# Mutations in an antibody Fv against a methyltransferase domain-containing protein

The target was a methyltransferase domain-containing protein from unclassified Acidobacteriota.

Target sequence, possibly a single domain: MLTNDDKRFFDEEKSLHEEKYLAGTNPRQQSGFGRDERDWERFRRPVAAPVEKDGTFLDVGCANGLLMESVVCWAAERGHSIEPYGLDISEKLAEIARQRLPPWRDRIFIGNALLWEPPSTFDFVRTEMVYVPNRRRQEYLERLLERVVAPGGRLIVCSYGSSRPEGARAESLVEEIQDWGLPVDGIHDVVSAEHGFVITRVISVAR

Starting Fv, numbered sequentially along each chain: VH: EVQLVESGGGLVQPGGSLRLSCAASGFTIRNSGIHWVRQAPGKGLEWVAATYPSKGEITYADSVKGRFTISADTSKNTAYLQMNSLRAEDTAVYYCARGFGPGDTAFAYWGQGTLVTVSS VL: DIQMTQSPSSLSASVGDRVTITCRASQSISIFVAWYQQKPGKAPKLLIYSAATLNSGVPSRFSGSRSGTDFTLTISSLQPEDFATYYCQQYYDPWTFGQGTKVEIK

This is the structural model for those sequences.
């Protein structure tokens, strides 16, 4: 159920992401990542760290699908077979993902993450809390754990920040998630060498 | 258990016709992609054609376009390859294959193959 | 058509050897490469898909990797049952196979 303020939030976020991501000329830029391939792996590989078994992986907010394809390879390096799926609110970005990843085109869903009814549960579900209004974050994670994450699975909550002093900081999130009574079972950080800022924080929450 | 069983191979003269069948069990072909792959004696694998009945999609290799027709009868859970205007270079073992489920995937399941010999 | 250039066409090896087979795609195909093993008179058997993902029931001595458009199948310690012909295959856009690599006893 969405209020008028919720609808405005989702319309604005969708438009902002479409403008930014569609302006890019390569897959990393079209996923919103402005750095090179070595930095992509360094700063995003922690997303796969909670993947400790074979199973299904849903990327909520999948954009052009770059993280979907990356996680498959990173999990395979550790001996795990992952079947990836994606969800994005933007039909435009989802179609880019389908065009980039033709064998997985039927695994790319379009929908609002707060409302979307999954066709099944998934062993690993990755998301970011910035995809929903702040007042709905607890409800969002609780719903994902109850309805979308498979029993024995993990919710993977990502927070990203700038390496630059003038840039945005990655949100801490751990205490908030714990205060909501959700069982955090892992934290995986990448920090900048120059300033020690957290660039990537990946929090795993057990179901 | 997923199984694919090809039949209909045999000896045919150049210019002749032959219809191959791929009987499927353990899954419903309506919800899957069915492919034909051939292998000439002593040679490598060559993809020939695909059908995705639920999507209404059919694709052919350039080497067989206009001569071969792939189809499916979902009521019989069977795919077919109608081969017309056969040539000596069409001599091969013909396999049917499918992936893990709907959509384009690697070929996890293969039939035993059926031999087609095109010779005068 | 997307071409898969596979090398070598054949190799001789001993039990216990490390064996490496490569395929190069003629364009970017993401990770959509499979590897098959085929023994004489038998249908191909899927070993690896999505470039690096080991199919169920395949021994862990088999592995796959990708660097750009270069794809590699590795057998870490060759066993007697591994003497066969190996094929790579792209499944990004109408499916093509490499020429095959015959692995023979030295």
């Amino acid at each position: 159920m969405l209020t008028n303020d919720d609808k405005r939030f989702f319309d604005e976020e969708k438009s902002l992401h479409e403008e930014k991501y569609l302006a890019g000329t390569n897959p990393r830029q079209q996923s919103g990542f402005g750095r090179d391939e070595r930095d992509w792996e360094r700063f995003r590989r922690p997303v796969a760290a909670p993947v400790e078994k074979d199973g299904t992986f849903l990327d909520v907010g999948c954009a052009n699908g770059l993280l979907m394809e990356s996680v498959v390879c990173w999990a395979a390096e550790r001996g795990h077979s992952i079947e990836p799926y994606g969800l994005d609110i933007s039909e435009k970005l989802a179609e880019i993902a389908r065009q980039r990843l033709p064998p997985w085109r039927d695994r790319i869903f379009i929908g609002n993450a707060l409302l979307w009814e999954p066709p099944s549960t998934f062993d690993f579900v990755r998301t970011e809390m910035v995809y929903v209004p702040n007042r709905r974050r607890q409800e969002y994670l609780e719903r994902l754990l109850e309805r979308v994450v498979a029993p024995g699975g993990r919710l993977i909550v990502c927070s990203y920040g700038s390496s630059r002093p003038e840039g945005a900081r990655a949100e801490s999130l751990v205490e908030e998630i714990q205060d909501w009574g959700l069982p955090v079972d892992g934290i995986h950080d990448v920090v900048s060498a120059e300033h020690g800022f957290v660039i990537t924080r990946v929090i795993s929450v057990a179901r | 258990e997923v199984q694919l069983v090809e039949s209909g191979g045999g000896l045919v003269q150049p210019g002749g016709s032959l219809r191959l069948s791929c009987a499927a069990s353990g899954f419903t072909i309506r919800n899957s992609g069915i492919h034909w792959v051939r292998q000439a004696p002593g040679k490598g694998l060559e993809w020939v054609a695909a059908t995705y009945p639920s999507k209404g999609e059919i694709t052919y290799a350039d080497s067989v376009k206009g001569r071969f027709t792939i189809s499916a009868d979902t009521s019989k859970n069977t795919a077919y390859l109608q081969m017309n205007s056969l040539r000596a270079e069409d001599t091969a073992v013909y396999y049917c294959a499918r992936g893990f489920g709907p959509g384009d995937t690697a070929f996890a399941y293969w039939g035993q193959g059926t031999l087609v010999t095109v010779s005068s | 058509d997307i071409q898969m250039t596979q090398s070598p066409s054949s190799l001789s090896a001993s039990v216990g050897d490390r064996v490496t087979i490569t395929c190069r795609a003629s364009q970017s195909i993401s990770i959509f490469v499979a590897w098959y093993q085929q023994k004489p008179g038998k249908a191909p058997k899927l070993l690896i898909y999505s470039a690096a993902t080991l199919n169920s029931g395949v021994p862990s001595r088999f592995s796959g990797s990708r660097s750009g458009t270069d794809f590699t199948l590795t057998i870490s310690s060759l066993q007697p049952e591994d003497f066969a012909t190996y094929y790579c295959q792209q499944y990004y856009d109408p499916w093509t196979f490499g020429q095959g690599t015959k692995v023979e006893i030295k």

All structures and outcomes were computed predictions, and nothing was measured in the laboratory.

## Light-chain I31T, A52P and Y91I

The variant combining light-chain I31T, A52P and Y91I scored below the starting design, which remained the reference. Originally, Ile31 in CDR-L1 lay against target Val72, Cys73 and Trp104, Ala52 in CDR-L2 grazed target Ala76, and Tyr91 in CDR-L3 rested on target Pro103. The variant could not be placed reliably on the target. Lost hydrophobic contact or a proline-constrained loop could have been responsible, but the effects were not separated.

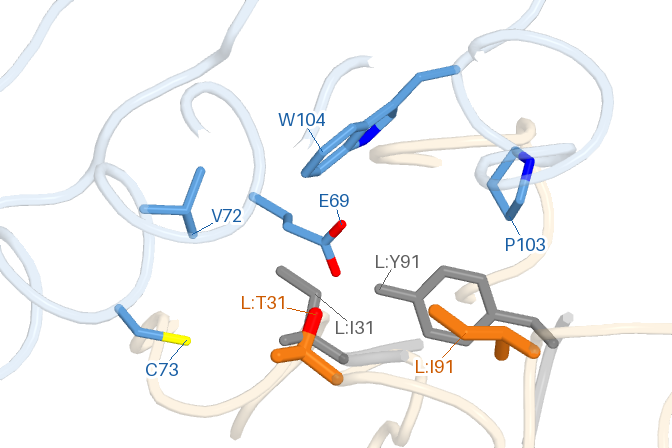
Light-chain I31T and Y91I are overlaid on the reference pose near target Val72, Cys73, Pro103 and Trp104, with old side chains gray, new ones orange and target residues blue. These views use one predicted model apiece and draw its polar contacts as dashes; a bond that most other predictions lack is treated as absent in the text.

## Heavy-chain P102S and T105D, light-chain A52L

Predicted affinity rose sharply with heavy-chain P102S and T105D plus light-chain A52L, and this variant became the reference. Light-chain Leu52 settled against Cys73 on a target helix, where alanine had only brushed Ala76. In CDR-H3, Ser102 lightly touched target Asp106, whereas proline had made no lasting contact, and position 105 remained unengaged.

Nearby, heavy-chain Asp104 exchanged its contact with target Pro103 for a salt bridge to target Arg107, while approaching the like-charged target Glu83. Better hydrophobic packing and a loop freed from proline were both plausible causes, but no single mutation could be credited.

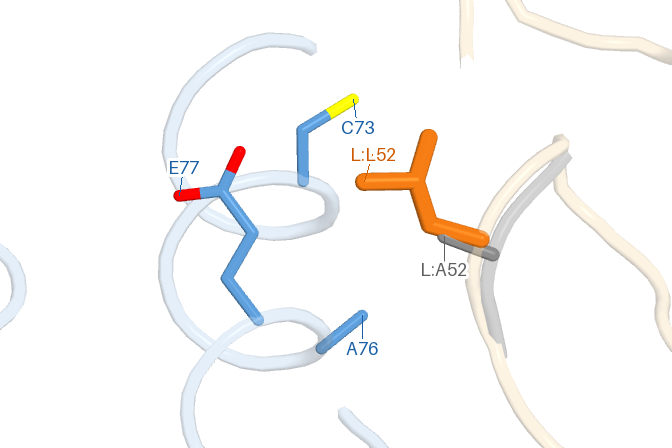
Light-chain A52L is shown beside target Cys73, Ala76 and Glu77.

## Heavy-chain F107K

Heavy-chain F107K came out ahead in the prediction and was carried forward. Neither residue at this CDR-H3 position made steady contact with the target, so the effect was probably indirect. Heavy-chain Tyr52 gained a hydrogen bond to target Asp106, while heavy-chain Asp104 lost both its salt bridge to target Arg107 and its proximity to target Glu83. Relief of the repulsion between the two carboxylates may have contributed.

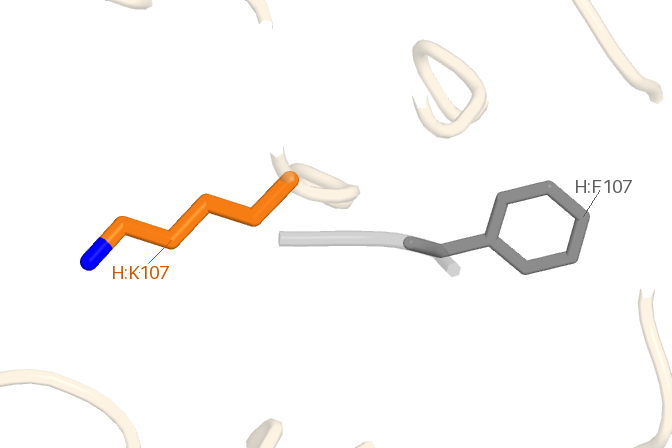
Heavy-chain F107K is shown with the previous binder overlaid on the new pose and no target residue near enough to draw.

## Light-chain F32G

With light-chain F32G, the Fv was predicted to bind far more weakly, and the mutation was discarded. Phe32 in CDR-L1 had nestled against Leu101, Pro103 and Trp104 in a target loop. Glycine offered no side chain to cover this nonpolar patch, which probably explained why no dependable binding pose emerged.

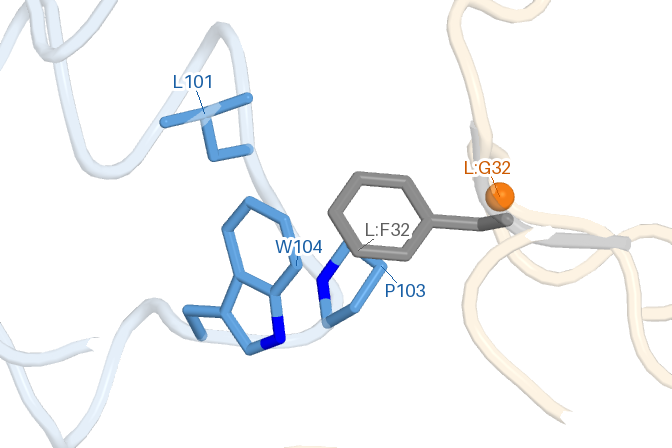
Light-chain F32G is shown with target Leu101, Pro103 and Trp104.

## Light-chain Y49S

Light-chain Y49S left predicted affinity essentially unchanged, so the reference was kept. The framework tyrosine had hydrogen-bonded to Ser81 and Glu83 on a target strand, whereas serine made no persistent contact. The bond from heavy-chain Tyr52 to target Asp106 also disappeared. These bonds apparently added little, perhaps because water could satisfy the same polar groups.

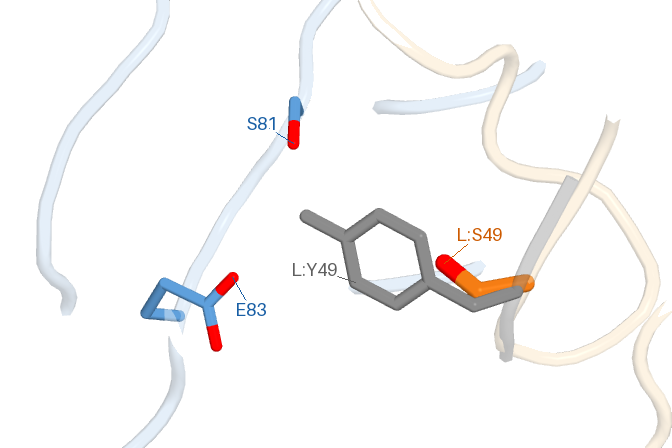
Light-chain Y49S is shown next to target Ser81 and Glu83.

## Heavy-chain S102P, light-chain F32V and Y49F

Combining heavy-chain S102P with light-chain F32V and Y49F made predicted affinity fall steeply, and none was retained. The variant had no reliable pose. Valine probably covered less of target Leu101, Pro103 and Trp104 than phenylalanine had, although restoring proline where serine had skimmed target Asp106 may also have mattered. Losing the hydroxyl that bonded to target Ser81 and Glu83 seemed a less likely cause, since Y49S had been tolerated.

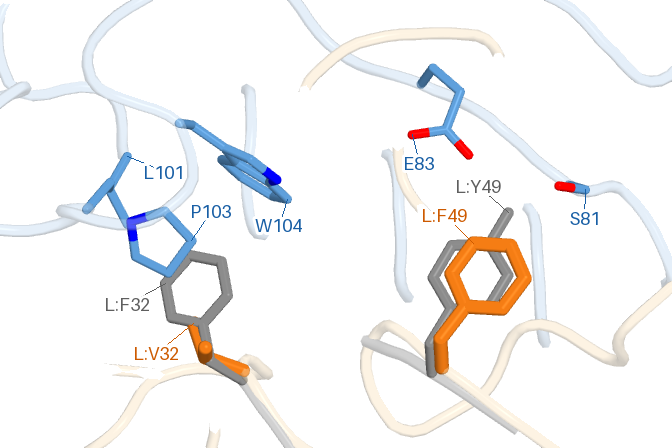
Light-chain F32V and Y49F are overlaid on the reference pose with target Ser81, Glu83, Leu101, Pro103 and Trp104.

## Heavy-chain G101I, light-chain F32Y and Y91T

The variant carrying heavy-chain G101I with light-chain F32Y and Y91T scored far below the reference and was dropped. Its position on the target was uncertain. In the reference, heavy-chain Gly101 formed a backbone hydrogen bond to target Arg107, and the light-chain Phe32 and Tyr91 rings both met target Pro103. Isoleucine could have distorted CDR-H3, tyrosine brought a hydroxyl to a nonpolar patch, and threonine removed a ring. Any of these might have contributed.

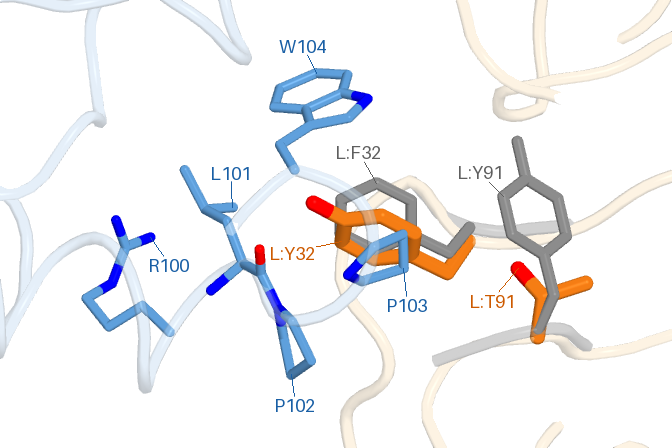
Light-chain F32Y and Y91T are overlaid on the reference pose beside target Arg100 through Trp104.

## Heavy-chain Y52K and D105T, light-chain L52A

Heavy-chain Y52K and D105T with light-chain L52A scored about level with the reference and were not adopted. In CDR-H2, Lys52 replaced the tyrosine's hydrogen bond to target Asp106 with a salt bridge, while heavy-chain position 105 still had no stable partner. Light-chain Ala52 gave up leucine's contacts with target Cys73 and Glu77 and merely grazed Ala76. Light-chain Ile31 traded target Cys73 for Glu69, and light-chain Tyr49 leaned against target Glu83.

Two earlier mutations were thus reversed at no net cost. Either they mattered little here, or the new contacts compensated.

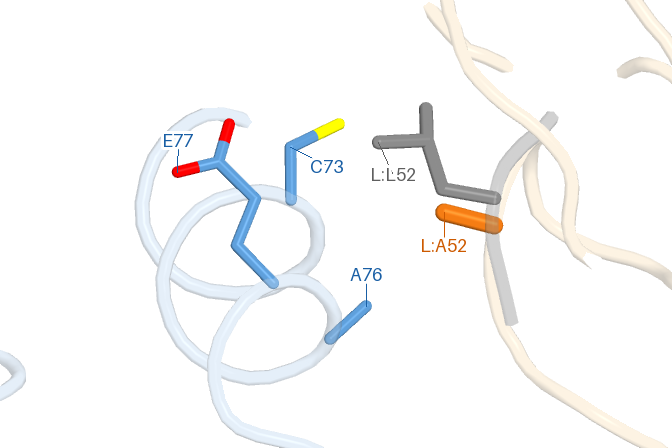
Light-chain L52A is shown with target Cys73, Ala76 and Glu77.

## Heavy-chain S102L

Predicted affinity held steady with heavy-chain S102L, and serine was kept. Leucine lay against target Asp106 and Arg107, whereas serine had scarcely reached Asp106. Nonpolar bulk presumably gained little against these charged residues.

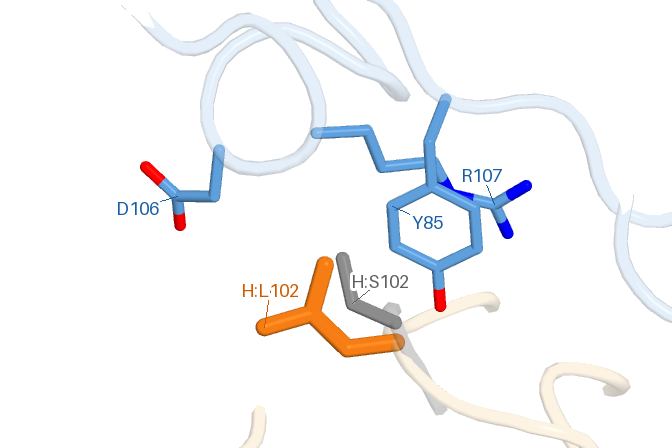
Heavy-chain S102L is shown near target Tyr85, Asp106 and Arg107.

## Heavy-chain Y52Q

Heavy-chain Y52Q came out neither ahead nor behind in the prediction, leaving the reference in place. The hydrogen bond to target Asp106 gave way to a glancing contact, and light-chain Ile31 picked up target Glu69. This again suggested that the bond was dispensable.

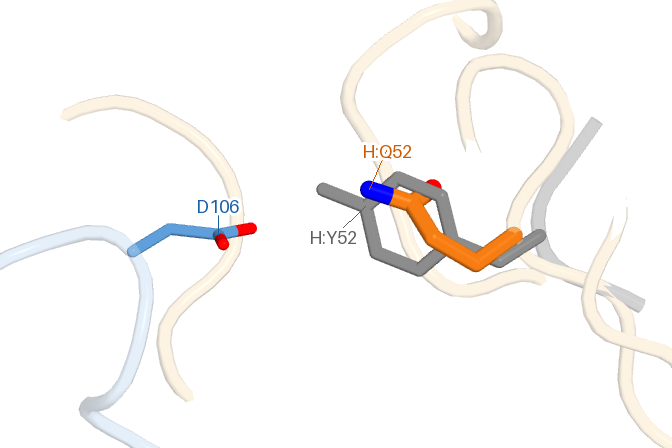
Heavy-chain Y52Q is shown beside target Asp106.

## Light-chain F32M

Predicted affinity decreased greatly with light-chain F32M, so phenylalanine stayed. No trustworthy pose was obtained, even though methionine is hydrophobic and of comparable size. The patch formed by target Leu101, Pro103 and Trp104 therefore appeared to favor a flat, rigid ring over a flexible chain.

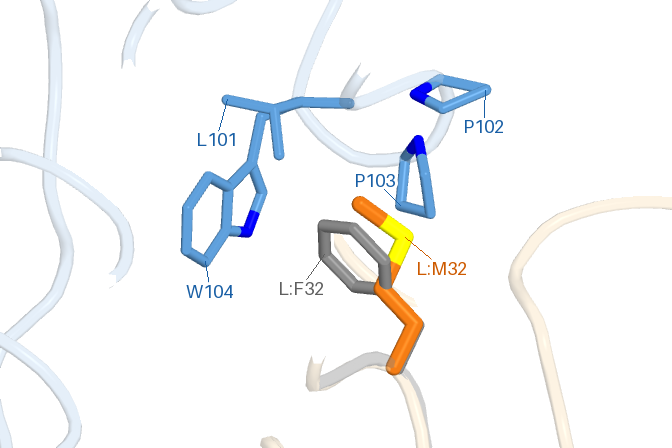
Light-chain F32M is overlaid on the reference pose with target Leu101, Pro102, Pro103 and Trp104.

## Light-chain Y91F

The light-chain Y91F variant was predicted to bind about as tightly as the reference and was not carried forward. Phenylalanine preserved the contact with target Pro103, consistent with the tendency of aromatic rings to stack on proline, so the hydroxyl seemed unnecessary. Hydrogen bonds from heavy-chain Tyr52 to target Asp106 and from light-chain Tyr49 to target Glu83 vanished without evident penalty.

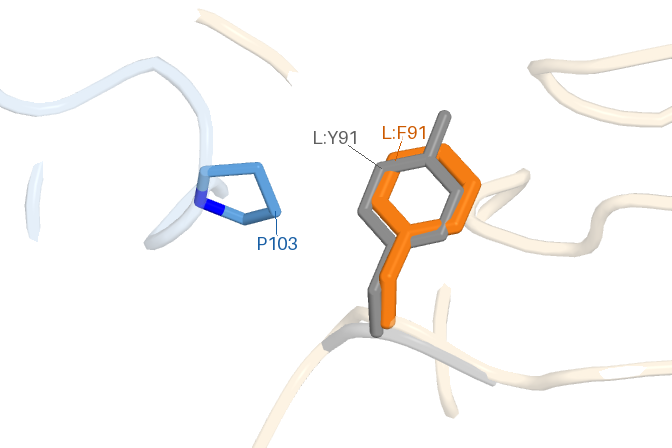
Light-chain Y91F is shown with target Pro103.

## Heavy-chain K55R and A106S, light-chain N55D

Together, heavy-chain K55R and A106S and light-chain N55D made no appreciable difference to predicted affinity, and the reference stood. In CDR-H2, Arg55 kept lysine's salt bridge to target Asp106 but pressed against the like-charged target Arg105. In CDR-H3, Ser106 hydrogen-bonded to target Glu83 and Arg107, which alanine had only brushed, and Asp105 gained a backbone hydrogen bond to target Arg107. Light-chain position 55 had no steady contact before or after. Charge repulsion or the cost of desolvating polar groups may have offset the added bonds.

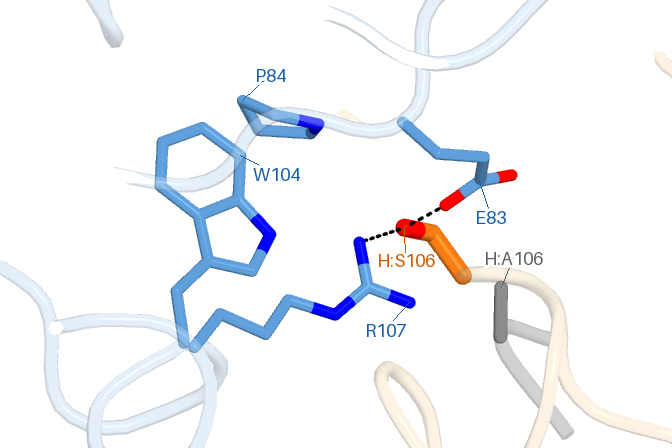
Heavy-chain A106S is shown among target Glu83, Pro84, Trp104 and Arg107.

## Light-chain L52R

Light-chain L52R came out behind in the prediction, and leucine was retained. Arginine maintained the contacts with target Cys73 and Glu77 and added a salt bridge to Glu77, while light-chain Tyr92 gained a hydrogen bond to the backbone of target Gln99. These contacts did not explain the decline.

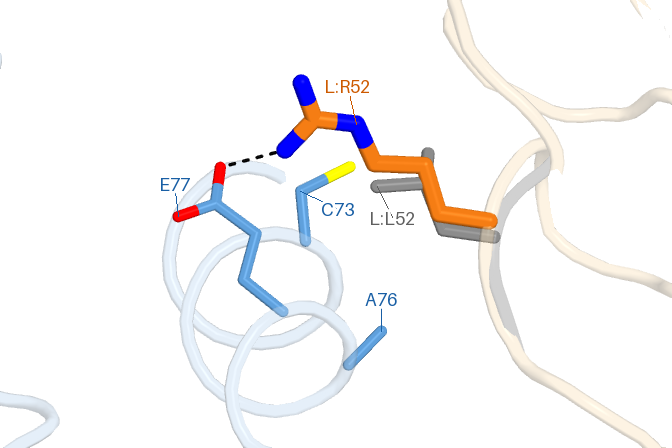
Light-chain L52R is shown next to target Cys73, Ala76 and Glu77.

## Heavy-chain P102S, T105D and F107K with light-chain A52L

The best design carried heavy-chain P102S, T105D and F107K and light-chain A52L. It was predicted to bind far more tightly than the starting Fv, with a confidently modelled interface.

Final sequence: VH: EVQLVESGGGLVQPGGSLRLSCAASGFTIRNSGIHWVRQAPGKGLEWVAATYPSKGEITYADSVKGRFTISADTSKNTAYLQMNSLRAEDTAVYYCARGFGSGDDAKAYWGQGTLVTVSS VL: DIQMTQSPSSLSASVGDRVTITCRASQSISIFVAWYQQKPGKAPKLLIYSALTLNSGVPSRFSGSRSGTDFTLTISSLQPEDFATYYCQQYYDPWTFGQGTKVEIK

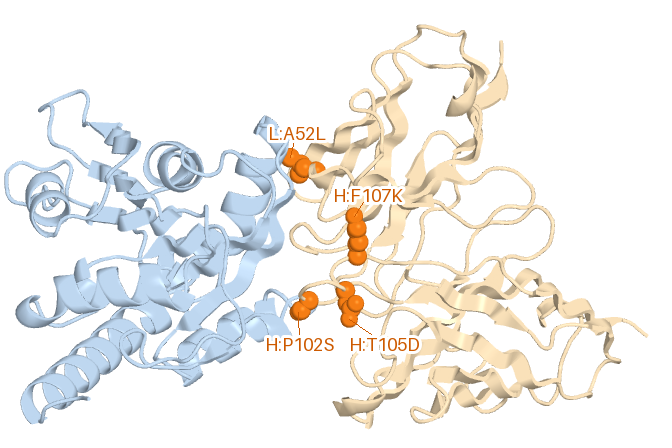
The final complex is shown with the target pale blue, the binder pale orange and side chains that differ from the start as orange spheres.

The predictions favored aromatic light-chain residues against the target loop from Leu101 to Trp104. Phenylalanine at light-chain position 32 was the clearest requirement, as every variant replacing it scored far lower, while position 91 accepted either tyrosine or phenylalanine. Light-chain Ile31 and Tyr92 extended the nonpolar contact, though neither was tested alone. Leucine suited light-chain position 52, where alanine was also tolerated in one combination.

In the heavy chain, the predictions favored lysine over phenylalanine at position 107 and accepted serine or leucine at 102. Lys55 paired with target Asp106, and Gly101 and Gly103 made backbone hydrogen bonds to target Arg107 and Tyr85, although their individual importance was not established. Hydrogen bonds from heavy-chain Tyr52 and light-chain Tyr49 appeared optional. The predictions argued against replacing light-chain Phe32, placing arginine at light-chain position 52, or assuming that extra polar contacts would raise predicted affinity.